Mutations in a minibinder against a carbon-nitrogen family hydrolase

A threonine on a loop of the target, a carbon-nitrogen family hydrolase from the PVC group, lies where both helices of a 65-residue minibinder meet its surface. Nonpolar side chains lie nearby, and glutamates and arginines form a charged patch further along the site.

The target sequence is MKVYALQLDIVWQDREANYQKVRELIRATDIMADSLIVLPEMFDLGFSMDTSITAQGESLPSDSFVKELAAETGACVLAGIVSDMQEGQPANEAIAISPAGDELVRYRKMHPFTLSGEETKYATGKEHQIFKWADISIAPFICYDLRFPEIFRPAAQEGAEFIVVIANWPEKRSEHWVRLLQARAIENQAYVLGVNRCGSDPTLAYEGRSVLFDPHGNCIFEMDGTEQIQSAEIDLQTVTNWRDEFPALKDI

The starting binder sequence is VPETSPYSPKGLRKRAARAEESQKQINENILAALARYLDAVRSGASGEEVAKNLEELKFMLVMQV

Folding the sequences together gives this model.
């Protein structure tokens, strides 16, 4: 399966500007049919605590854009969005939509970033999710979730072969970003892709460093701090071969 | 370590210079938020407007940790 990681310089709180930017980057890239496209956490807004801006209205503009992009590219699109307002709160979510328009997953961030007050603005997720695309079992996680290895392990035990972490991860802690992603790949014997934003918002700088690790923890690619798309092949046989040779997950 | 690596001596200097420039801009944004809060207090703005500006300033400061 071919994966495309989109490291986006997110325009603060401006959905339409971000949609135009994503389309421009995608048009400059020859996207293969039946691939996976990955967009960062809150890709069309940035990491904003103003739910009067971030919550989707009745038109569901974020869900609609992801669905349109999937249909136009022939790829599955995994993206970080803010949900509609349900029961007085929206949620920080990762959704995957097939080219046929089917919602394959809707994962809600299990560990809101409490230092920011995210847990007071956005509803908390309760369980990991796994979806299947191109015969690969994929588990999405969001930003601060990465600090909690205990939520990744059950997904790997359920057969997740490819773990995707989407983020707005600050520059100040970019070494933790790369090292924790590598650790999740090694310990779970899975591909791990981290897709971060780059640039800055009004409060924080972001160094990008979107990165892909194989099931051995080898770095396949690491991006610099610039807006770009990188691609790689995810090979299921690499996962199954390593897990058969070194069956550490059976000892949990 | 290759000279093009972000971990070469040149790469480390480039990353440090970018970090310093980014922090200058963020500090200016924080000072502007502080000025908005103080102006709201000084001008006798509504309690809701004062609280919103204070919440914004607190968020920006906490995120620097």
């Amino acid at each position: 399966m071919k994966v495309y990681a989109l490291q986006l310089d997110i325009v603060w709180q401006d959905r339409e500007a971000n949609y135009q930017k994503v389309r421009e980057l995608i048009r400059a890239t020859d996207i293969m049919a039946d691939s996976l496209i990955v967009l960062p956490e809150m890709f069309d807004l940035g990491f904003s605590m103003d739910t009067s801006i971030t919550a989707q209205g009745e038109s569901l503009p974020s869900d609609s854009f992801v669905k349109e992009l999937a249909a136009e590219t022939g790829a599955c699109v995994l993206a970080g969005i803010v949900s509609d307002m349900q029961e007085g709160q929206p949620a920080n979510e990762a959704i995957a939509i097939s080219p046929a328009g089917d919602e394959l997953v809707r994962y809600r961030k299990m560990h809101p970033f409490t230092l920011s007050g995210e847990e007071t603005k956005y509803a908390t997720g309760k369980e990991h999710q796994i979806f299947k695309w191109a015969d690969i079992s994929i588990a999405p996680f969001i930003c601060y979730d990465l600090r909690f290895p205990e939520i990744f392990r059950p997904a790997a035990q359920e057969g997740a072969e490819f773990i995707v972490v989407i983020a707005n991860w600050p520059e100040k802690r970019s070494e933790h970003w790369v090292r924790l992603l590598q650790a999740r790949a090694i310990e779970n014997q899975a591909y791990v892709l981290g897709v971060n934003r780059c640039g800055s918002d009004p409060t924080l700088a972001y160094e990008g460093r979107s990165v892909l690790f194989d099931p051995h923890g080898n770095c396949i690619f690491e991006m610099d701090g610039t807006e770009q798309i990188q691609s790689a092949e995810i090979d299921l046989q690499t996962v199954t071969n390593w897990r058969d040779e070194f069956p550490a997950l059976k000892d949990i | 370590v290759p000279e093009t690596s972000p971990y070469s001596p040149k790469g480390l200097r480039k990353r440090a210079a970018r970090a310093e420039e980014s922090q200058k801009q963020i500090n200016e944004n924080i000072l502007a938020a502080l000025a908005r809060y103080l102006d709201a207090v000084r001008s006798g703005a509504s309690g809701e407007e004062v609280a919103k500006n204070l919440e914004e300033l607190k968020f920006m400061l906490v995120m620097q940790v």

All structures here are computed, and each effect on binding is judged from a model's assessment of the predicted interface, without measurement. Each design is made from the running best and compared with it.

The first design is Y7W+I26Q. Binder Tyr7, in a loop, hydrogen-bonds to target Arg209 and Glu222, while Ile26, in the first helix, rests against target Thr203, Leu204 and Ala205. Checked in silico, the pair looks like a downgrade. The model cannot place the binder reliably, and neither mutation can be blamed alone.

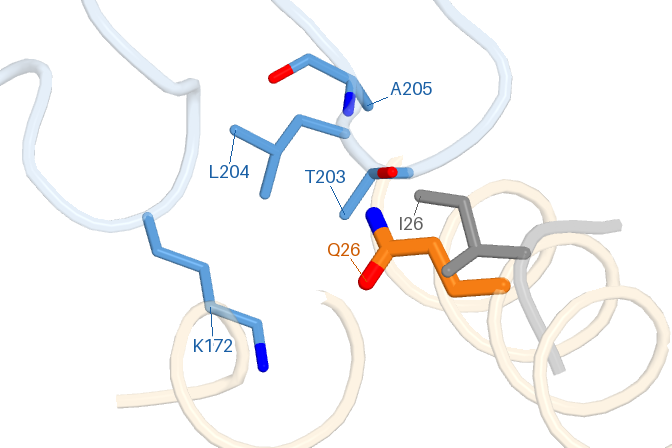
I26Q, with the old side chain gray, the new one orange, and target Lys172, Thr203, Leu204 and Ala205 blue. Throughout, dashed lines are the polar contacts of just the one model drawn; the text counts only contacts that most of the models share.

M63E changes a second-helix methionine nestled among target Phe47, Phe113, Ser116, Thr203 and Leu204. This sequence is predicted to bind far more loosely. No dependable pose emerges, probably because burying a carboxylate in a largely nonpolar pocket is costly.

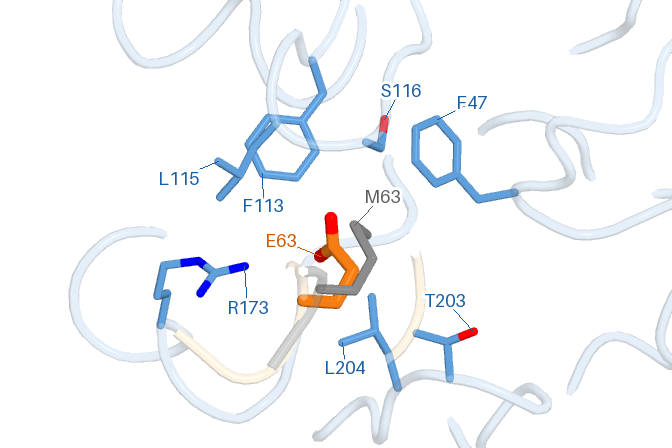
M63E among target Phe47, Phe113, Ser116, Thr203 and Leu204.

T4S alters a binder loop residue with no steady hold on the target. Its computed effect is to leave binding about as it is. Serine likewise finds no lasting partner, and although binder Tyr7 gains contact with target Glu175, the mutation is not kept.

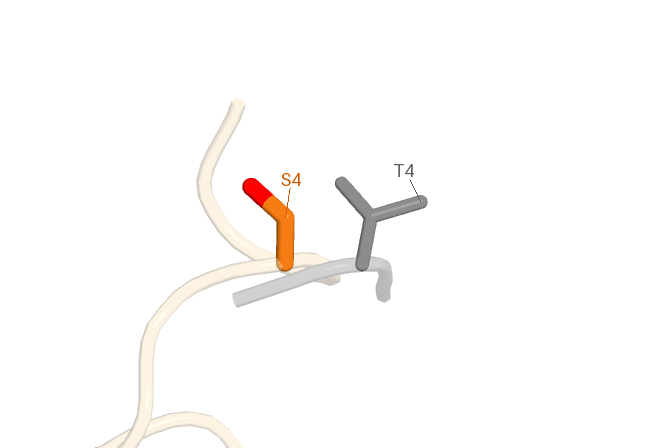
T4S, with no target residue near enough to draw.

R15Q+N29M changes the first helix. Arg15 forms salt bridges with target Glu175 and Glu207, close to the like-charged Arg209, and binder Asn29 hydrogen-bonds to the backbone of target Pro202. The predicted consequence is greatly weakened binding. The binder's placement becomes uncertain, which could reflect the loss of either polar anchor or both.

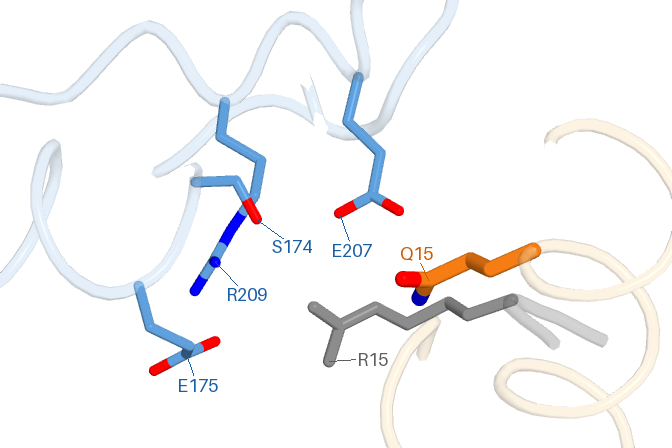
R15Q beside target Ser174, Glu175, Glu207 and Arg209.

Y7L replaces the tyrosine that hydrogen-bonds to target Arg209 and Glu222. In silico, it looks like a wash. Leucine only grazes target Glu175 and Arg209, suggesting that those hydrogen bonds add little net stability. Tyrosine stays.

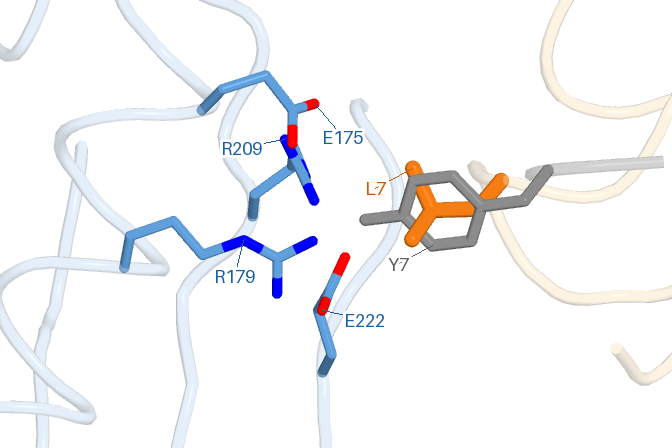
Y7L near target Glu175, Arg209 and Glu222.

I26H substitutes the isoleucine lying against target Thr203, Leu204 and Ala205. The resulting sequence is expected to bind much more loosely. The model settles on no clear arrangement; a polar ring may fit this loop less well than a compact, branched hydrocarbon.

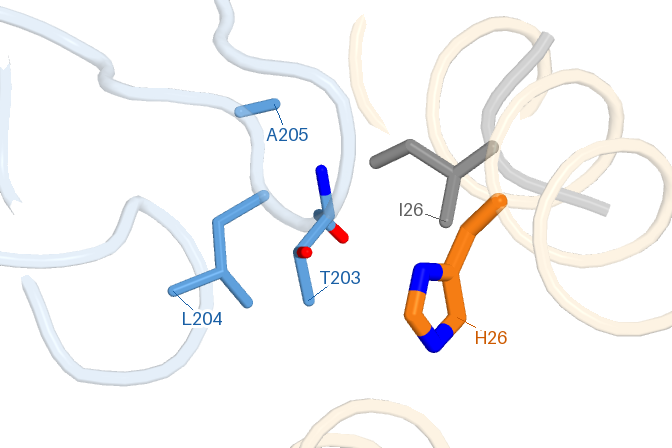
I26H against target Thr203, Leu204 and Ala205.

F59Y adds a hydroxyl to a second-helix ring that contacts target Met49, Ser116 and Thr203. What this does to modelled binding is strengthen it, and the design becomes the running best. Tyrosine touches the same residues, so the contacts do not explain the gain.

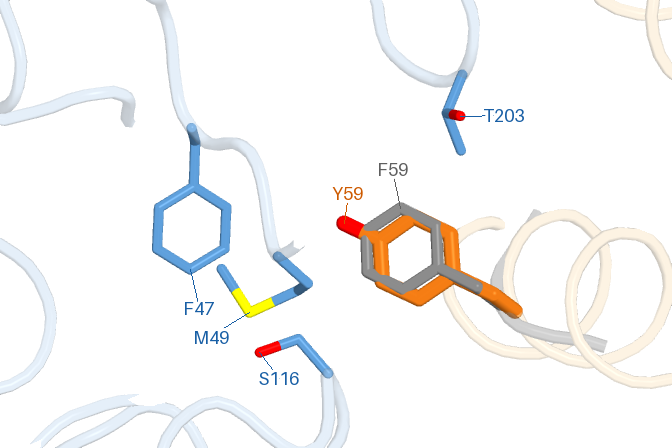
F59Y with target Phe47, Met49, Ser116 and Thr203.

M63I replaces the methionine that now sits against target Phe113, Ser116, Thr203 and Leu204. The computed consequence is much weaker binding, with no reliable pose. Hydrophobicity alone seems insufficient, and the pocket may need methionine's unbranched reach.

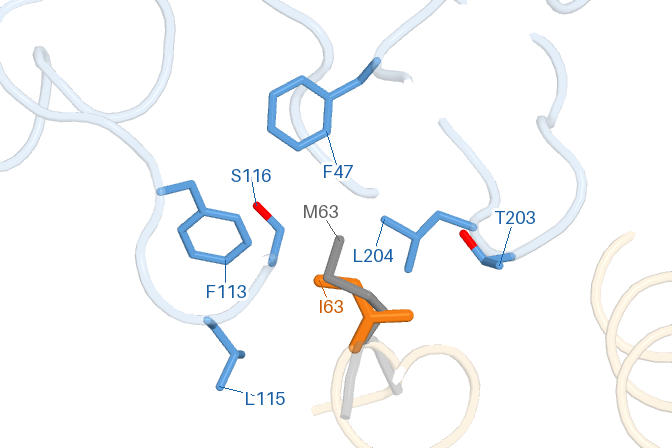
M63I among target Phe113, Ser116, Thr203 and Leu204.

R15H exchanges an arginine that, in the running best, forms a salt bridge with target Glu207 near Arg209. Assessed computationally, it looks like a step down. Histidine touches and hydrogen-bonds to Glu207, but being shorter and mostly neutral, it probably cannot replace the charge pairing.

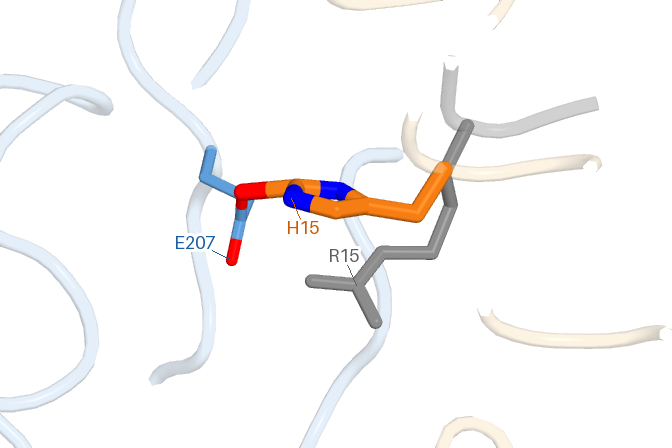
R15H beside target Glu207.

V62I enlarges a second-helix valine that leans on target Leu115. The sequence is predicted to bind with essentially unchanged tightness. Isoleucine meets the same leucine, apparently gaining nothing from its extra carbon, and valine is retained.

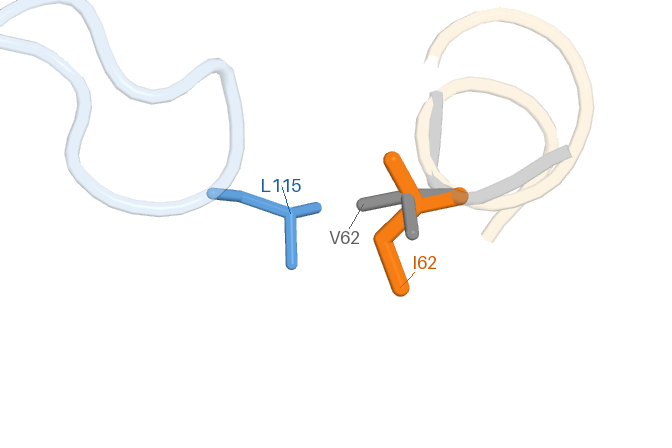
V62I beside target Leu115.

Q64E alters the end of the second helix, where Gln64 hydrogen-bonds through its backbone to target Lys172 and through its side chain to the backbone of target Thr203. Its modelled effect is to weaken binding sharply, leaving the pose unresolved. A plausible reason is that glutamate cannot donate a hydrogen bond to a backbone carbonyl as the amide can.

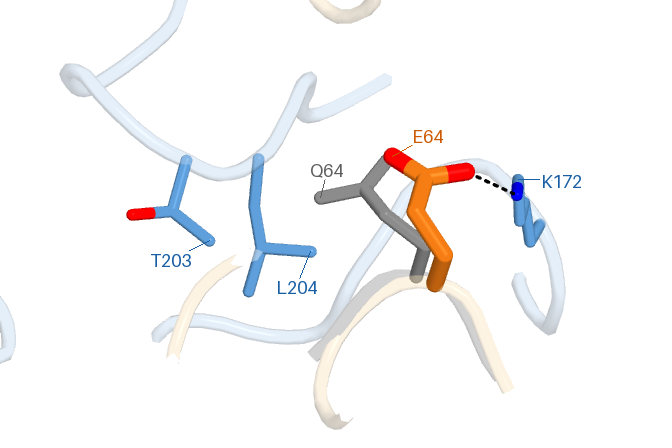
Q64E near target Lys172, Thr203 and Leu204.

S22L+L61I changes a first-helix serine that just brushes target Ala205 and a second-helix leucine with no persistent target contact. The predicted consequence is strengthened binding, and both mutations join F59Y in the running best. Leu22 sits against Ala205, while Ile61 still lacks a steady partner. Elsewhere, binder Tyr7 now presses against target Glu222, and binder Ala19 against target Glu171. Better packing along the first helix may be responsible, but neither mutation is tested alone.

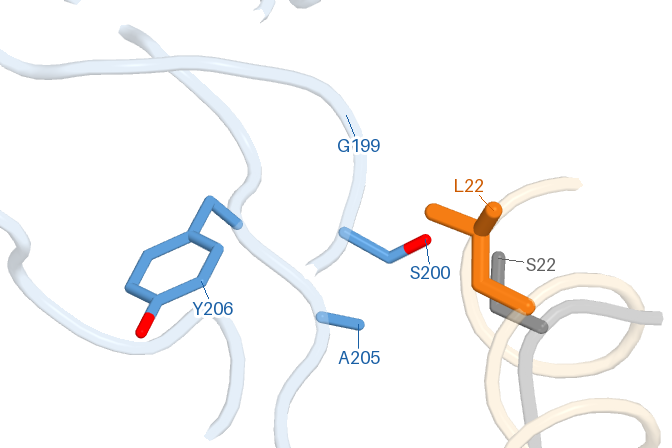
S22L with target Gly199, Ser200, Ala205 and Tyr206.

R15W replaces the arginine, here paired with both target Glu175 and Glu207. Checked in silico, it looks like a severe downgrade. Tryptophan lies against Glu207 and hydrogen-bonds to it, but the salt bridges vanish, as does binder Ala19's contact with target Glu171. As with histidine, a hydrogen bond seems a poor substitute for positive charge.

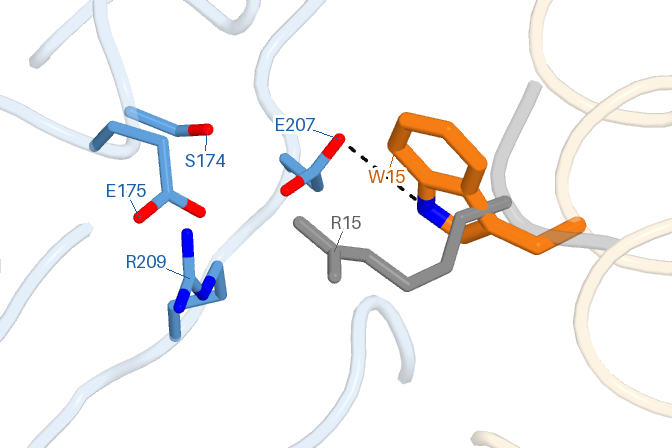
R15W beside target Ser174, Glu175, Glu207 and Arg209.

L22I+I26M changes the leucine on target Ala205 and the isoleucine spanning target Thr203 to Ala205. The sequence containing both is computed to bind far more loosely, and it has no trustworthy placement. Both positions remain nonpolar, so shape probably matters, although the two effects cannot be separated.

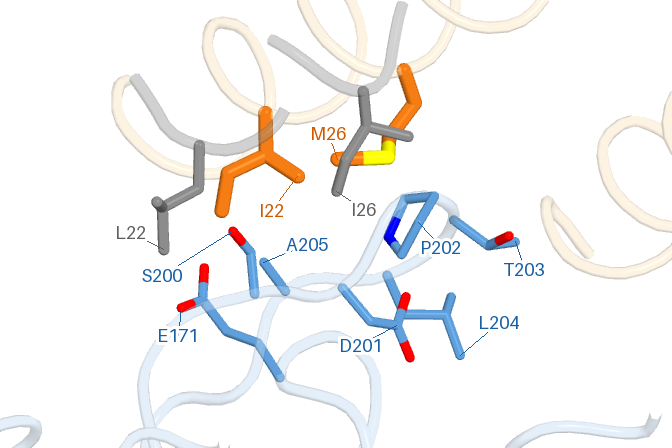
L22I+I26M along target Pro202, Thr203, Leu204 and Ala205.

Y59F removes the hydroxyl from the ring against target Met49, Ser116 and Thr203. What the reversion does to predicted binding is weaken it. The partners are again unchanged, but the result agrees with the earlier preference for tyrosine, which stays.

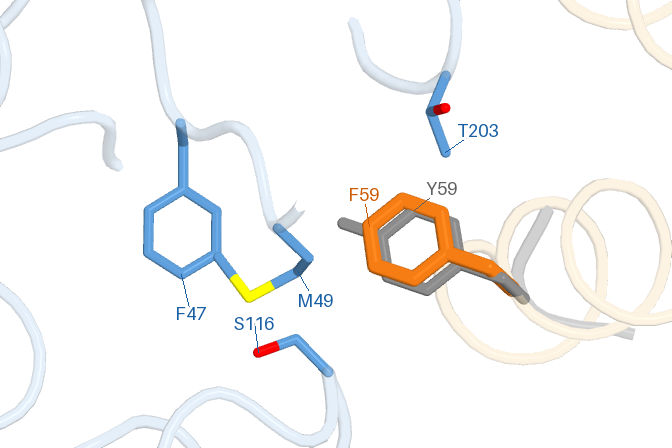
Y59F with target Phe47, Met49, Ser116 and Thr203.

R15V+Q64N shortens both the arginine bridging target Glu175 and Glu207 and the glutamine bonded to target Lys172 and Thr203. The expected consequence is greatly weakened binding. The model finds no convincing complex. Valine lacks the charge and asparagine may fall short of the Thr203 backbone, so either could contribute.

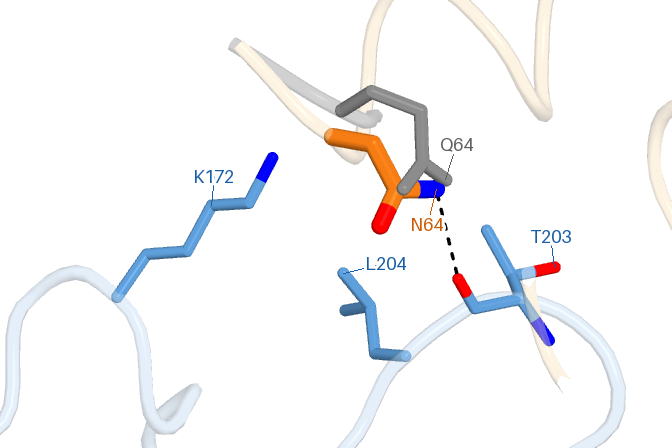
Q64N near target Lys172, Thr203 and Leu204.

M63W puts an indole in place of the methionine enclosed by target Phe113, Ser116, Thr203 and Leu204. In silico, this looks like a large step down. The binder has no well-defined position, perhaps because the ring is too bulky and rigid. Together with glutamate and isoleucine, this suggests a pocket suited to a slender, flexible, nonpolar chain.

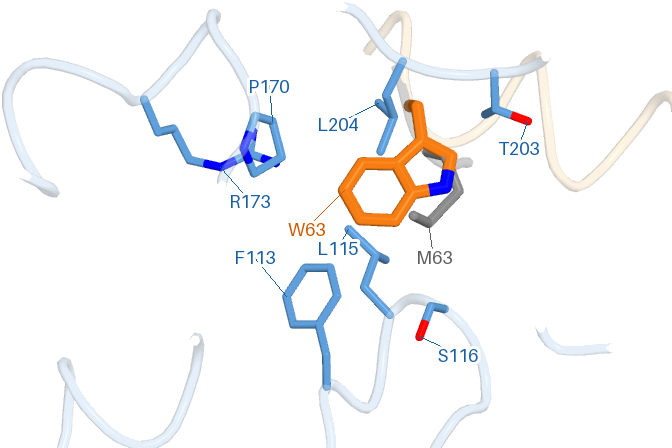
M63W among target Phe113, Ser116, Thr203 and Leu204.

P6L replaces a proline in the binder's opening loop that makes no sustained target contact. The sequence is predicted to bind more tightly, and the mutation is kept. Leu6 lies against target Glu222 and Asp224, possibly covering the hydrocarbon portions of their side chains. Removing proline may also let the loop adjust.

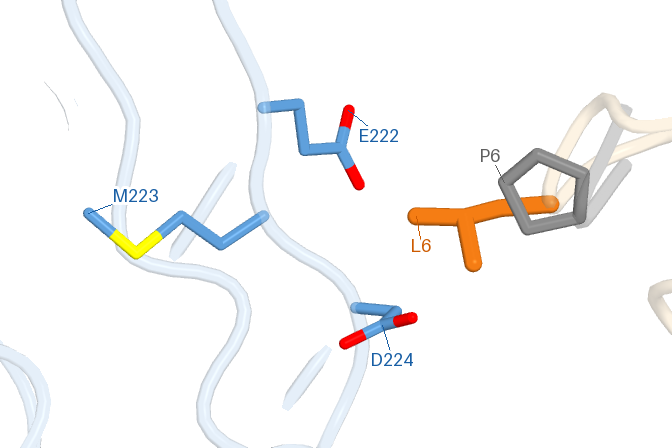
P6L beside target Glu222, Met223 and Asp224.

The best design overall carries P6L+S22L+F59Y+L61I. It is predicted to bind far better than the starting binder, and its interface is modelled with confidence.

Its sequence is VPETSLYSPKGLRKRAARAEELQKQINENILAALARYLDAVRSGASGEEVAKNLEELKYMIVMQV

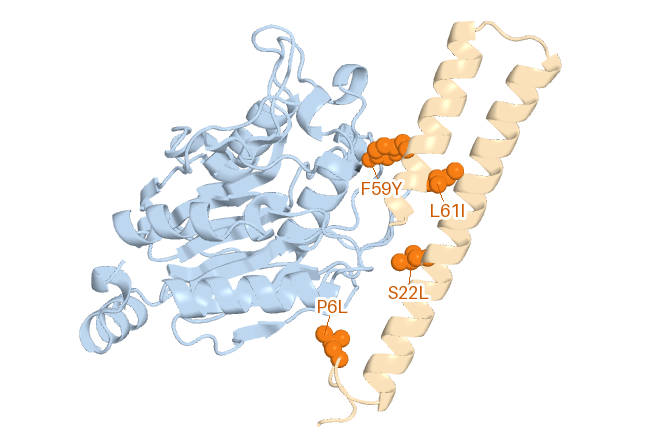
The final complex, with the target pale blue, the binder pale orange and the side chains of P6L+S22L+F59Y+L61I as orange spheres.

The predictions favor a binder that closely fits the target loop from Pro202 to Ala205. On the binder's second helix, this means a flexible methionine at 63, tyrosine over phenylalanine at 59, and a glutamine at 64 whose amide reaches the backbone of target Thr203. On the first helix, they favor isoleucine at 26 and a long, positive arginine at 15 facing target Glu175 and Glu207. Leucine at binder position 6 extends the interface, as does leucine at 22, although its benefit is seen only alongside Ile61. Binder Asn29 keeps its bond to target Pro202, but its separate importance is untested.

Binder positions 4, 7 and 62 tolerate serine, leucine and isoleucine, respectively, without predicted gain. The changes to avoid, by these predictions, are negative charge, branching or bulk at 63, an acid at 64, a polar ring at 26, and loss of the positive charge at 15.